Student: The target is the copper resistance protein CopC from Rhodospirillales, and the site is a face of beta strands with the loops beside them.

The target sequence is: MIPRRAMFGAPLLIAGPARAHSELRSSEPANGARLTSPPEMLTLRFNEGVWLTAVTLHDEAGRSVRLPLSRDITPRPIEQLAAPALGTGAWRLEWRAISADGHPVRGTIRFTIAPMP

The starting design, a helical minibinder of 90 residues, is: SEQEMREAAFLEAVAEEMSQAAKEFIRQNPNASRAEFEAHMKRVIREFARQQGMELTPGLLRELEEEVEDYVVLHAIQKEQHDRAQAAAQ

Folding the sequences together gives this model.
Amino acid sequence: MIPRRAMFGAPLLIAGPARAHSELRSSEPANGARLTSPPEMLTLRFNEGVWLTAVTLHDEAGRSVRLPLSRDITPRPIEQLAAPALGTGAWRLEWRAISADGHPVRGTIRFTIAPMP
Amino acid sequence: SEQEMREAAFLEAVAEEMSQAAKEFIRQNPNASRAEFEAHMKRVIREFARQQGMELTPGLLRELEEEVEDYVVLHAIQKEQHDRAQAAAQ
């Protein structure tokens, strides 16, 4: 079933089968950030409300930890998580979510933690 | 590449199909088990791929099965929301 409504303001043919979906607008740490100390919190800001379904941190050695998530029933545009203890080095945060309109979204944030030179 | 563009378009289209199928299944089957919901979502994906003539490569299948897990998490959240609303109304 693909119910498409002509509710869009833009021409349907130009937009194609348009659907709204969430995008990550910003994060803390920002993608590409170089931090001098481990963060206490991880923040993901989306353009609309989402249900965050998975967040996994990977270190340089390929070890990973999946972070516990709130089972909050309200979709939120800003998700904040307590950071685990993070050592120095390169880190990769993988996140997955479902937008409030039911579409899956995902992405990756990379950052480094290195003392001041 | 044209193949990467075809796969991207398919992923967007199947995500819409999955979204609608998930909502409908939950509405019609509020007491369905997690396993029943997961099996249903996998069926939706395979049928849609067949209808679109899309080959489910191992990489594409892995991505789709990860999306199924996302919908399994959503199902759990929406069921909790439903149960809380019913309790508050009583």

How do the two meet?

Tutor: The binder's third helix lies across a nonpolar stretch formed by target W51, I73, I98 and P104, with target R96 and R106 alongside. Its first helix reaches the target around D101, G102 and H103. All the structures and outcomes here are computed predictions, not measurements. Each trial is compared with the best design so far, the baseline.

Student: The first trial is A to Y at position 76, in the third helix, where the alanine only grazes target R71. What happens?

Tutor: The variant is less likely to bind, by the model, so alanine stays. No reliable placement emerges for the complex, which leaves the tyrosine's contacts unknown. A large ring may simply not fit at this edge of the interface.

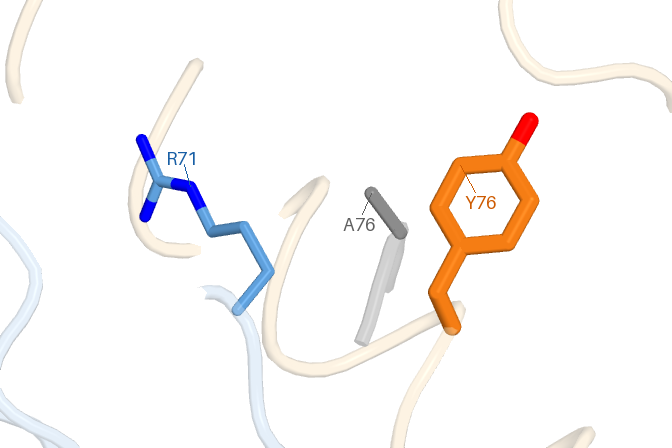
A to Y at binder position 76 is shown near target R71, with the old side chain gray, the new one orange and the target's residues blue. Here and below, any dashes link polar atoms that lie close in one sampled model; only those that persist from model to model count as bonds in the text.

Student: Binder Y71, in the same helix, rests on target I98 and P104 and hydrogen bonds to the backbone of target G102. What about Y to F at position 71?

Tutor: By the model, binding becomes far more likely, and this is the new baseline. Phenylalanine keeps the packing against I98 and P104 and gives up the hydrogen bond. The binder shifts, and its E67 gains a salt bridge to target R106. A buried hydroxyl has to shed its water, and here the hydrogen bond may not repay that cost.

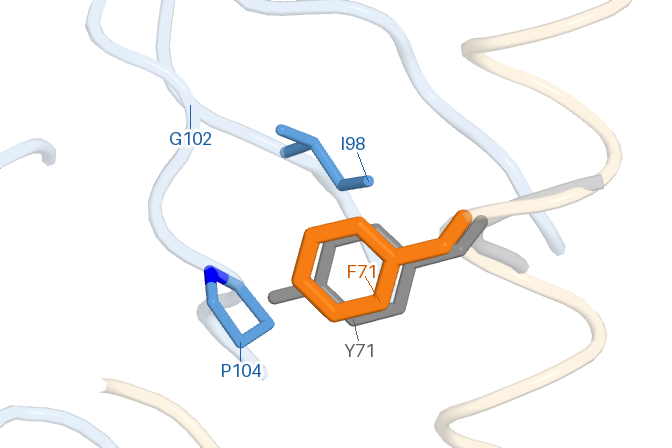
Y to F at position 71 is shown with target I98, G102 and P104, the old binder laid onto the new pose.

Student: Next door, binder D70 hydrogen bonds to target T53, forms a salt bridge with R96, and lies against both of them and I98. How does D to Y at position 70 fare?

Tutor: The model makes it less likely to bind, and aspartate is retained. The binder adopts a different pose, with the tyrosine against target F8, I98 and P104. The new packing probably cannot replace the charge pairing and hydrogen bond that help position the helix.

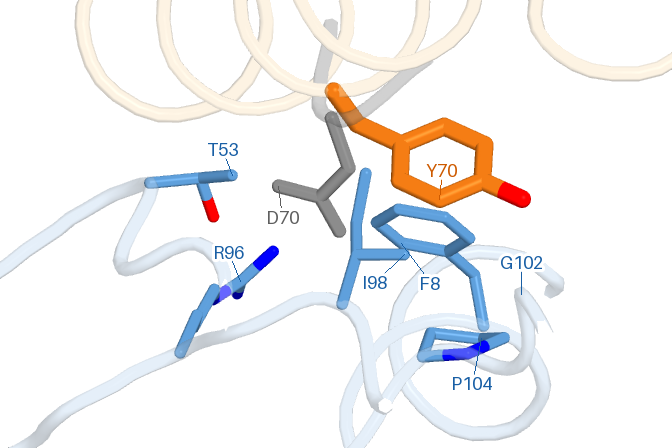
D to Y at position 70 is shown with target F8, T53, R96, I98, G102 and P104.

Student: Binder E4, early in the first helix, has no consistent contact with the target. What does E to L at position 4 do?

Tutor: Predicted binding is about as likely as before, so the baseline stands. The pose moves, but leucine finds no lasting partner either, which suggests that this side chain contributes little to the interface.

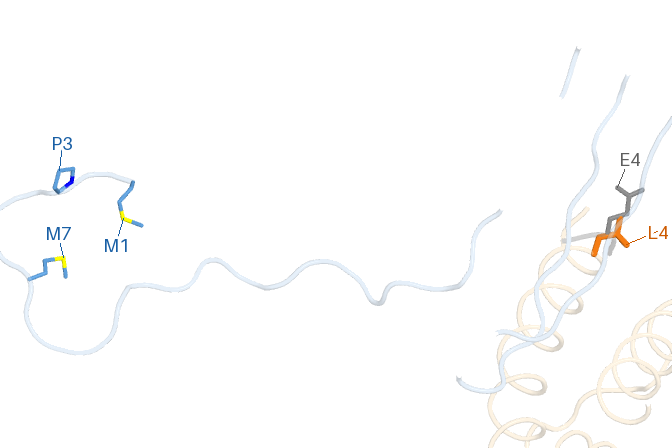
E to L at position 4 is shown with target M1, P3 and M7.

Student: In the baseline, E12 on that helix also lacks a regular partner on the target. What about E to N at position 12?

Tutor: That design is less likely to bind, by the model, and is set aside. Asparagine makes no lasting contact. As the binder shifts, its Q81 gains a hydrogen bond to the backbone of target I73, while its D70 stops packing against target T53. These contacts do not clearly explain the decline.

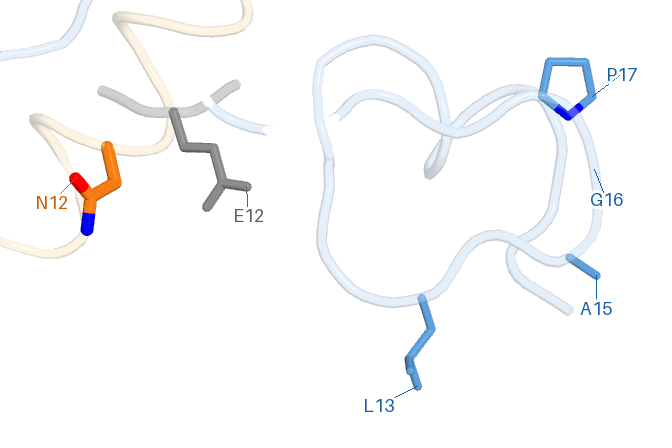
E to N at position 12 is shown with target L13, A15, G16 and P17.

Student: Binder F71 sits on target I98 and P104. What follows from F to H at position 71?

Tutor: Binding is far less likely in the model, so phenylalanine stays. The complex cannot be placed with confidence, leaving no new contacts to interpret. Histidine and tyrosine both carry polar groups and both trail phenylalanine, so this patch seems to prefer a wholly nonpolar ring.

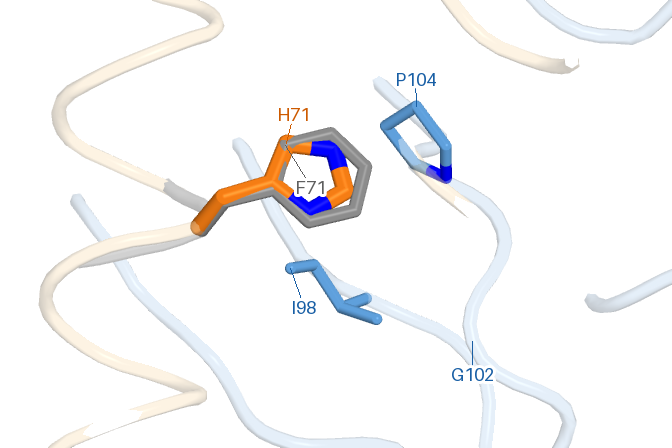
F to H at position 71 is shown with target I98, G102 and P104, the variant laid onto the earlier design's pose.

Student: Farther along the third helix, binder Q81 leans on I73 in a target loop. How does Q to I at position 81 turn out?

Tutor: It is far more likely to bind, by the model, and becomes the baseline. Isoleucine meets the same I73, and with a shift in pose binder R84 joins it. Elsewhere, binder E66 loses a backbone hydrogen bond with target R96, binder E67 its salt bridge to target R106, and binder D70 its packing against target I98. Covering a nonpolar side chain with another, in place of a polar amide, plausibly outweighs those losses.

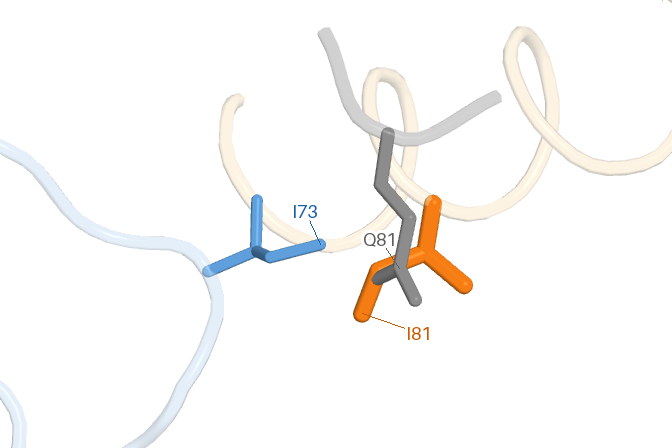
Q to I at position 81 is shown with target I73.

Student: Binder E66, also in the third helix, lies against target R96 and forms salt bridges with it and R106. What happens with E to K at position 66?

Tutor: The model finds it about equally likely to bind, and glutamate is kept. Lysine still touches R96 and pairs with target E94. Binder E67 takes over from E63 in bridging to target R106, and binder D70 again meets target I98. This exchange of partners may offset the charge reversal.

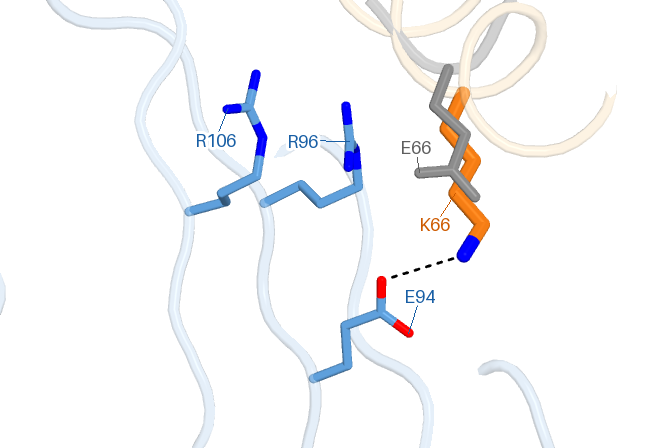
E to K at position 66 is shown with target E94, R96 and R106.

Student: Binder A35 is in the second helix and makes no sustained contact with the target. What about A to D at position 35?

Tutor: The predicted chance of binding hardly moves, and the baseline is unchanged. Aspartate also stays clear of the target. Binder S19 picks up packing with target H103, while binder D70 and I77 lose theirs with target T53 and R71, respectively. Position 35 is probably too remote for its charge to matter much.

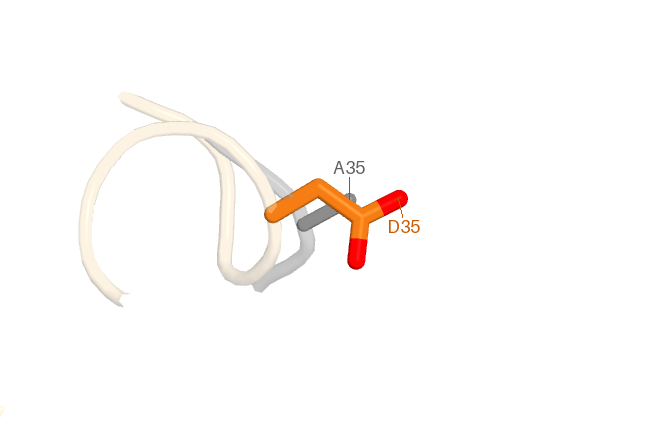
A to D at position 35 is shown, with no target residue near enough to draw.

Student: Back in the third helix, binder E67 now only brushes target R96. What does E to L at position 67 bring?

Tutor: This variant is more likely to bind, by the model, and is carried forward as the baseline. Leucine settles against target P104. Binder D70 now reaches that proline too, and binder E69 gains a salt bridge to target R96. The leucine probably extends the nonpolar patch around binder F71, one helical turn away, where the glutamate was doing little.

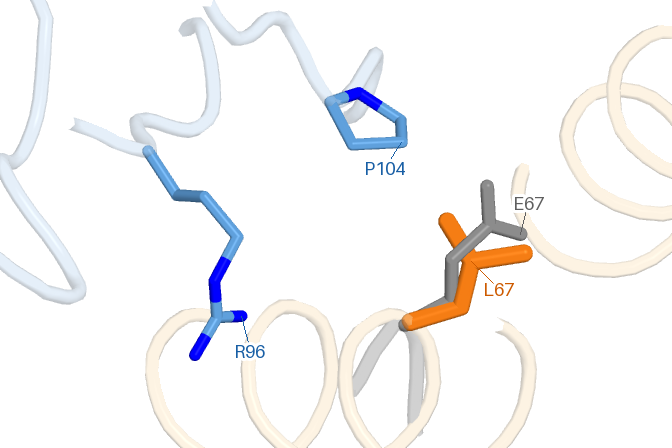
E to L at position 67 is shown with target R96 and P104.

Student: In this baseline, binder E66 rests against target R96 and pairs with R106. How does E to K at position 66 fare in that setting?

Tutor: Binding is again about as likely in the model, so glutamate remains. Lysine packs against R96 and makes a backbone hydrogen bond with it, but sits near the like charge of R106. Since both backgrounds tolerate the reversal, a salt bridge from this position seems dispensable.

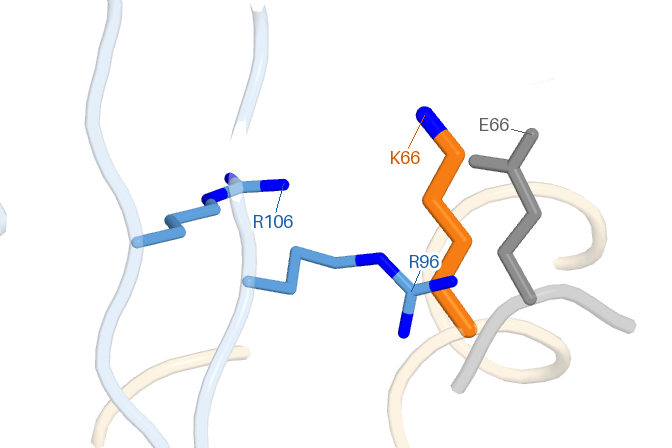
E to K at position 66 is shown with target R96 and R106.

Student: Binder S19, in the first helix, hydrogen bonds to the backbone of target G102. What about S to D at position 19?

Tutor: By the model, the design is far less likely to bind, and serine stays. Aspartate only skims target H103, and the pose shifts. Binder E16 and K23 lose their hydrogen bonds to target H103 and the D101 backbone, and binder F71 leaves target I98. Binder V73 and L74 do gain packing with target I98 and G102, respectively. The likely trouble is that a larger, charged group, unable to donate serine's hydrogen bond, sits poorly so close to the target backbone.

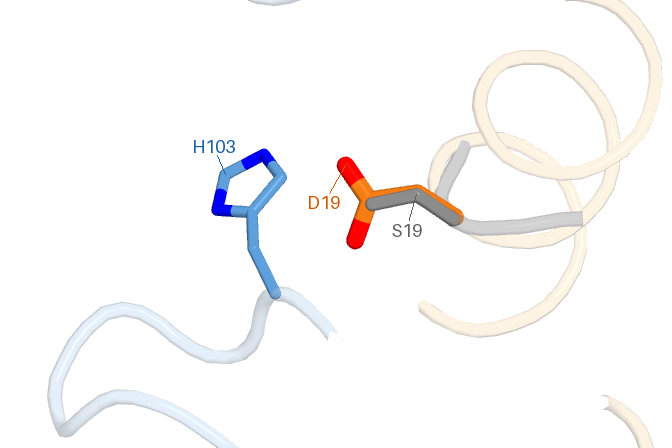
S to D at position 19 is shown with target H103, the old binder laid onto the new pose.

Student: Binder S1, in the loop that starts the chain, has no stable contact with the target. What does S to N at position 1 do?

Tutor: It leaves the modelled likelihood of binding much the same and is not adopted. Asparagine has no regular partner either, as one would expect for a chain end away from the site.

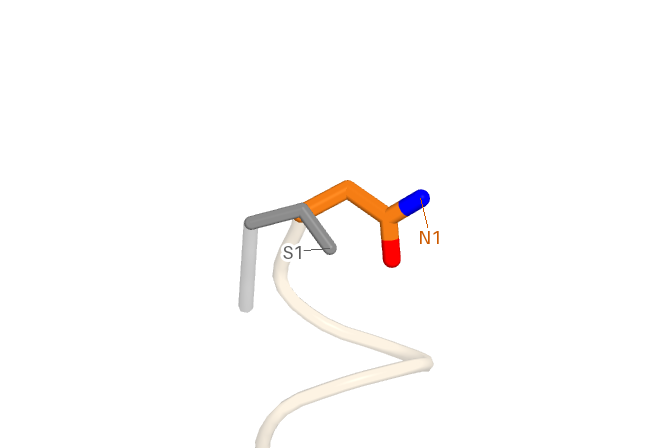
S to N at position 1 is shown, with no target residue close enough to appear.

Student: Binder E80, in the third helix, touches target I73. How about E to V at position 80?

Tutor: The model sees no real change in how likely it is to bind, so the baseline holds. Valine touches I73 as well. Perhaps the carbon stem of glutamate already supplies what packing this position can offer.

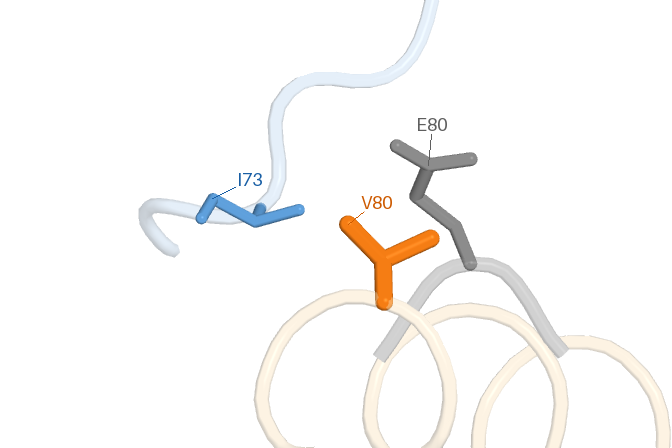
E to V at position 80 is shown with target I73.

Student: In the first helix, binder K23 hydrogen bonds to the backbone of target D101. What comes of K to R at position 23?

Tutor: The two versions are similarly likely to bind, by the model, and lysine is kept. Arginine makes the same hydrogen bond, suggesting that either long, positive donor can serve.

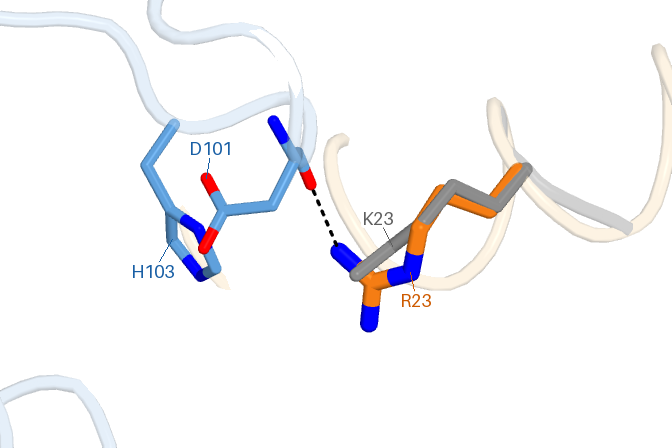
K to R at position 23 is shown with target D101 and H103.

Student: Binder I77, in the third helix, nestles against target W51 and I73. What happens with I to L at position 77?

Tutor: Predicted binding is about as likely as for the baseline, which keeps isoleucine. Leucine retains both partners. Binder L74 gains packing with target A100 and G102, and binder Q78 hydrogen bonds to the A100 backbone. Meanwhile, binder K23 loses its bond to target D101, and binder D70 its contact with target P104. The gains and losses may roughly cancel.

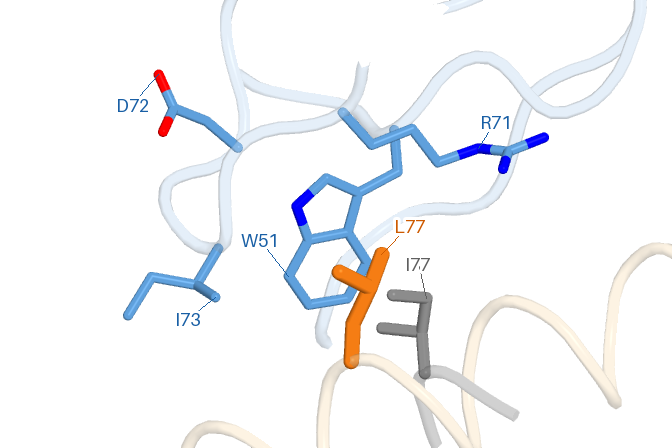
I to L at position 77 is shown with target W51, R71, D72 and I73.

Student: Which design comes out best overall?

Tutor: The one with three mutations: Y to F at position 71, Q to I at position 81 and E to L at position 67. By the model, it is far more likely to bind than the starting design, and its interface is predicted with confidence.

Its sequence is: SEQEMREAAFLEAVAEEMSQAAKEFIRQNPNASRAEFEAHMKRVIREFARQQGMELTPGLLRELEELVEDFVVLHAIQKEIHDRAQAAAQ

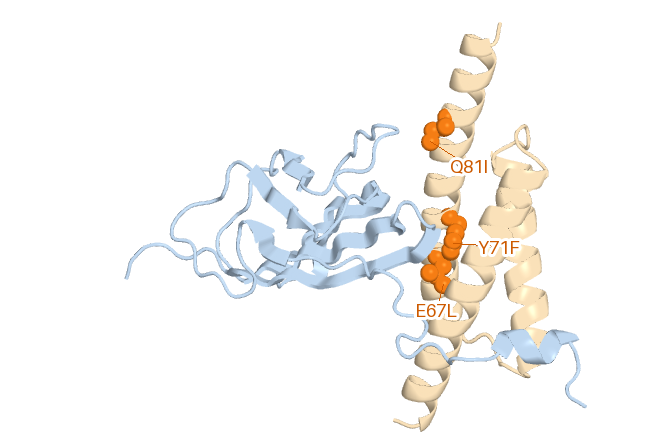
The whole final complex is shown with the target pale blue, the binder pale orange and the side chains that differ from the start as orange spheres.

Student: So what does this target want from a binder?

Tutor: The predictions favor a nonpolar stripe along the binder's third helix: leucine at 67 against target P104, phenylalanine at 71 against I98 and P104, and isoleucine at 81 against I73. Between them, binder L74, which is never varied, and either isoleucine or leucine at 77 cover target W51.

They also favor keeping particular polar groups beside that stripe. Binder D70 engages target T53 and R96, the small hydroxyl of binder S19 meets the backbone of target G102, and lysine or arginine at 23 reaches the backbone of target D101. Binder glutamates at 63, 66 and 69 pair with target arginines, although 66 accepts lysine too.

The mutations tried at binder positions 1, 4, 35 and 80 make little predicted difference. The predictions argue against a ring with polar groups at 71, tyrosine at 70 or 76, aspartate at 19 and, for reasons the contacts leave unclear, asparagine at 12.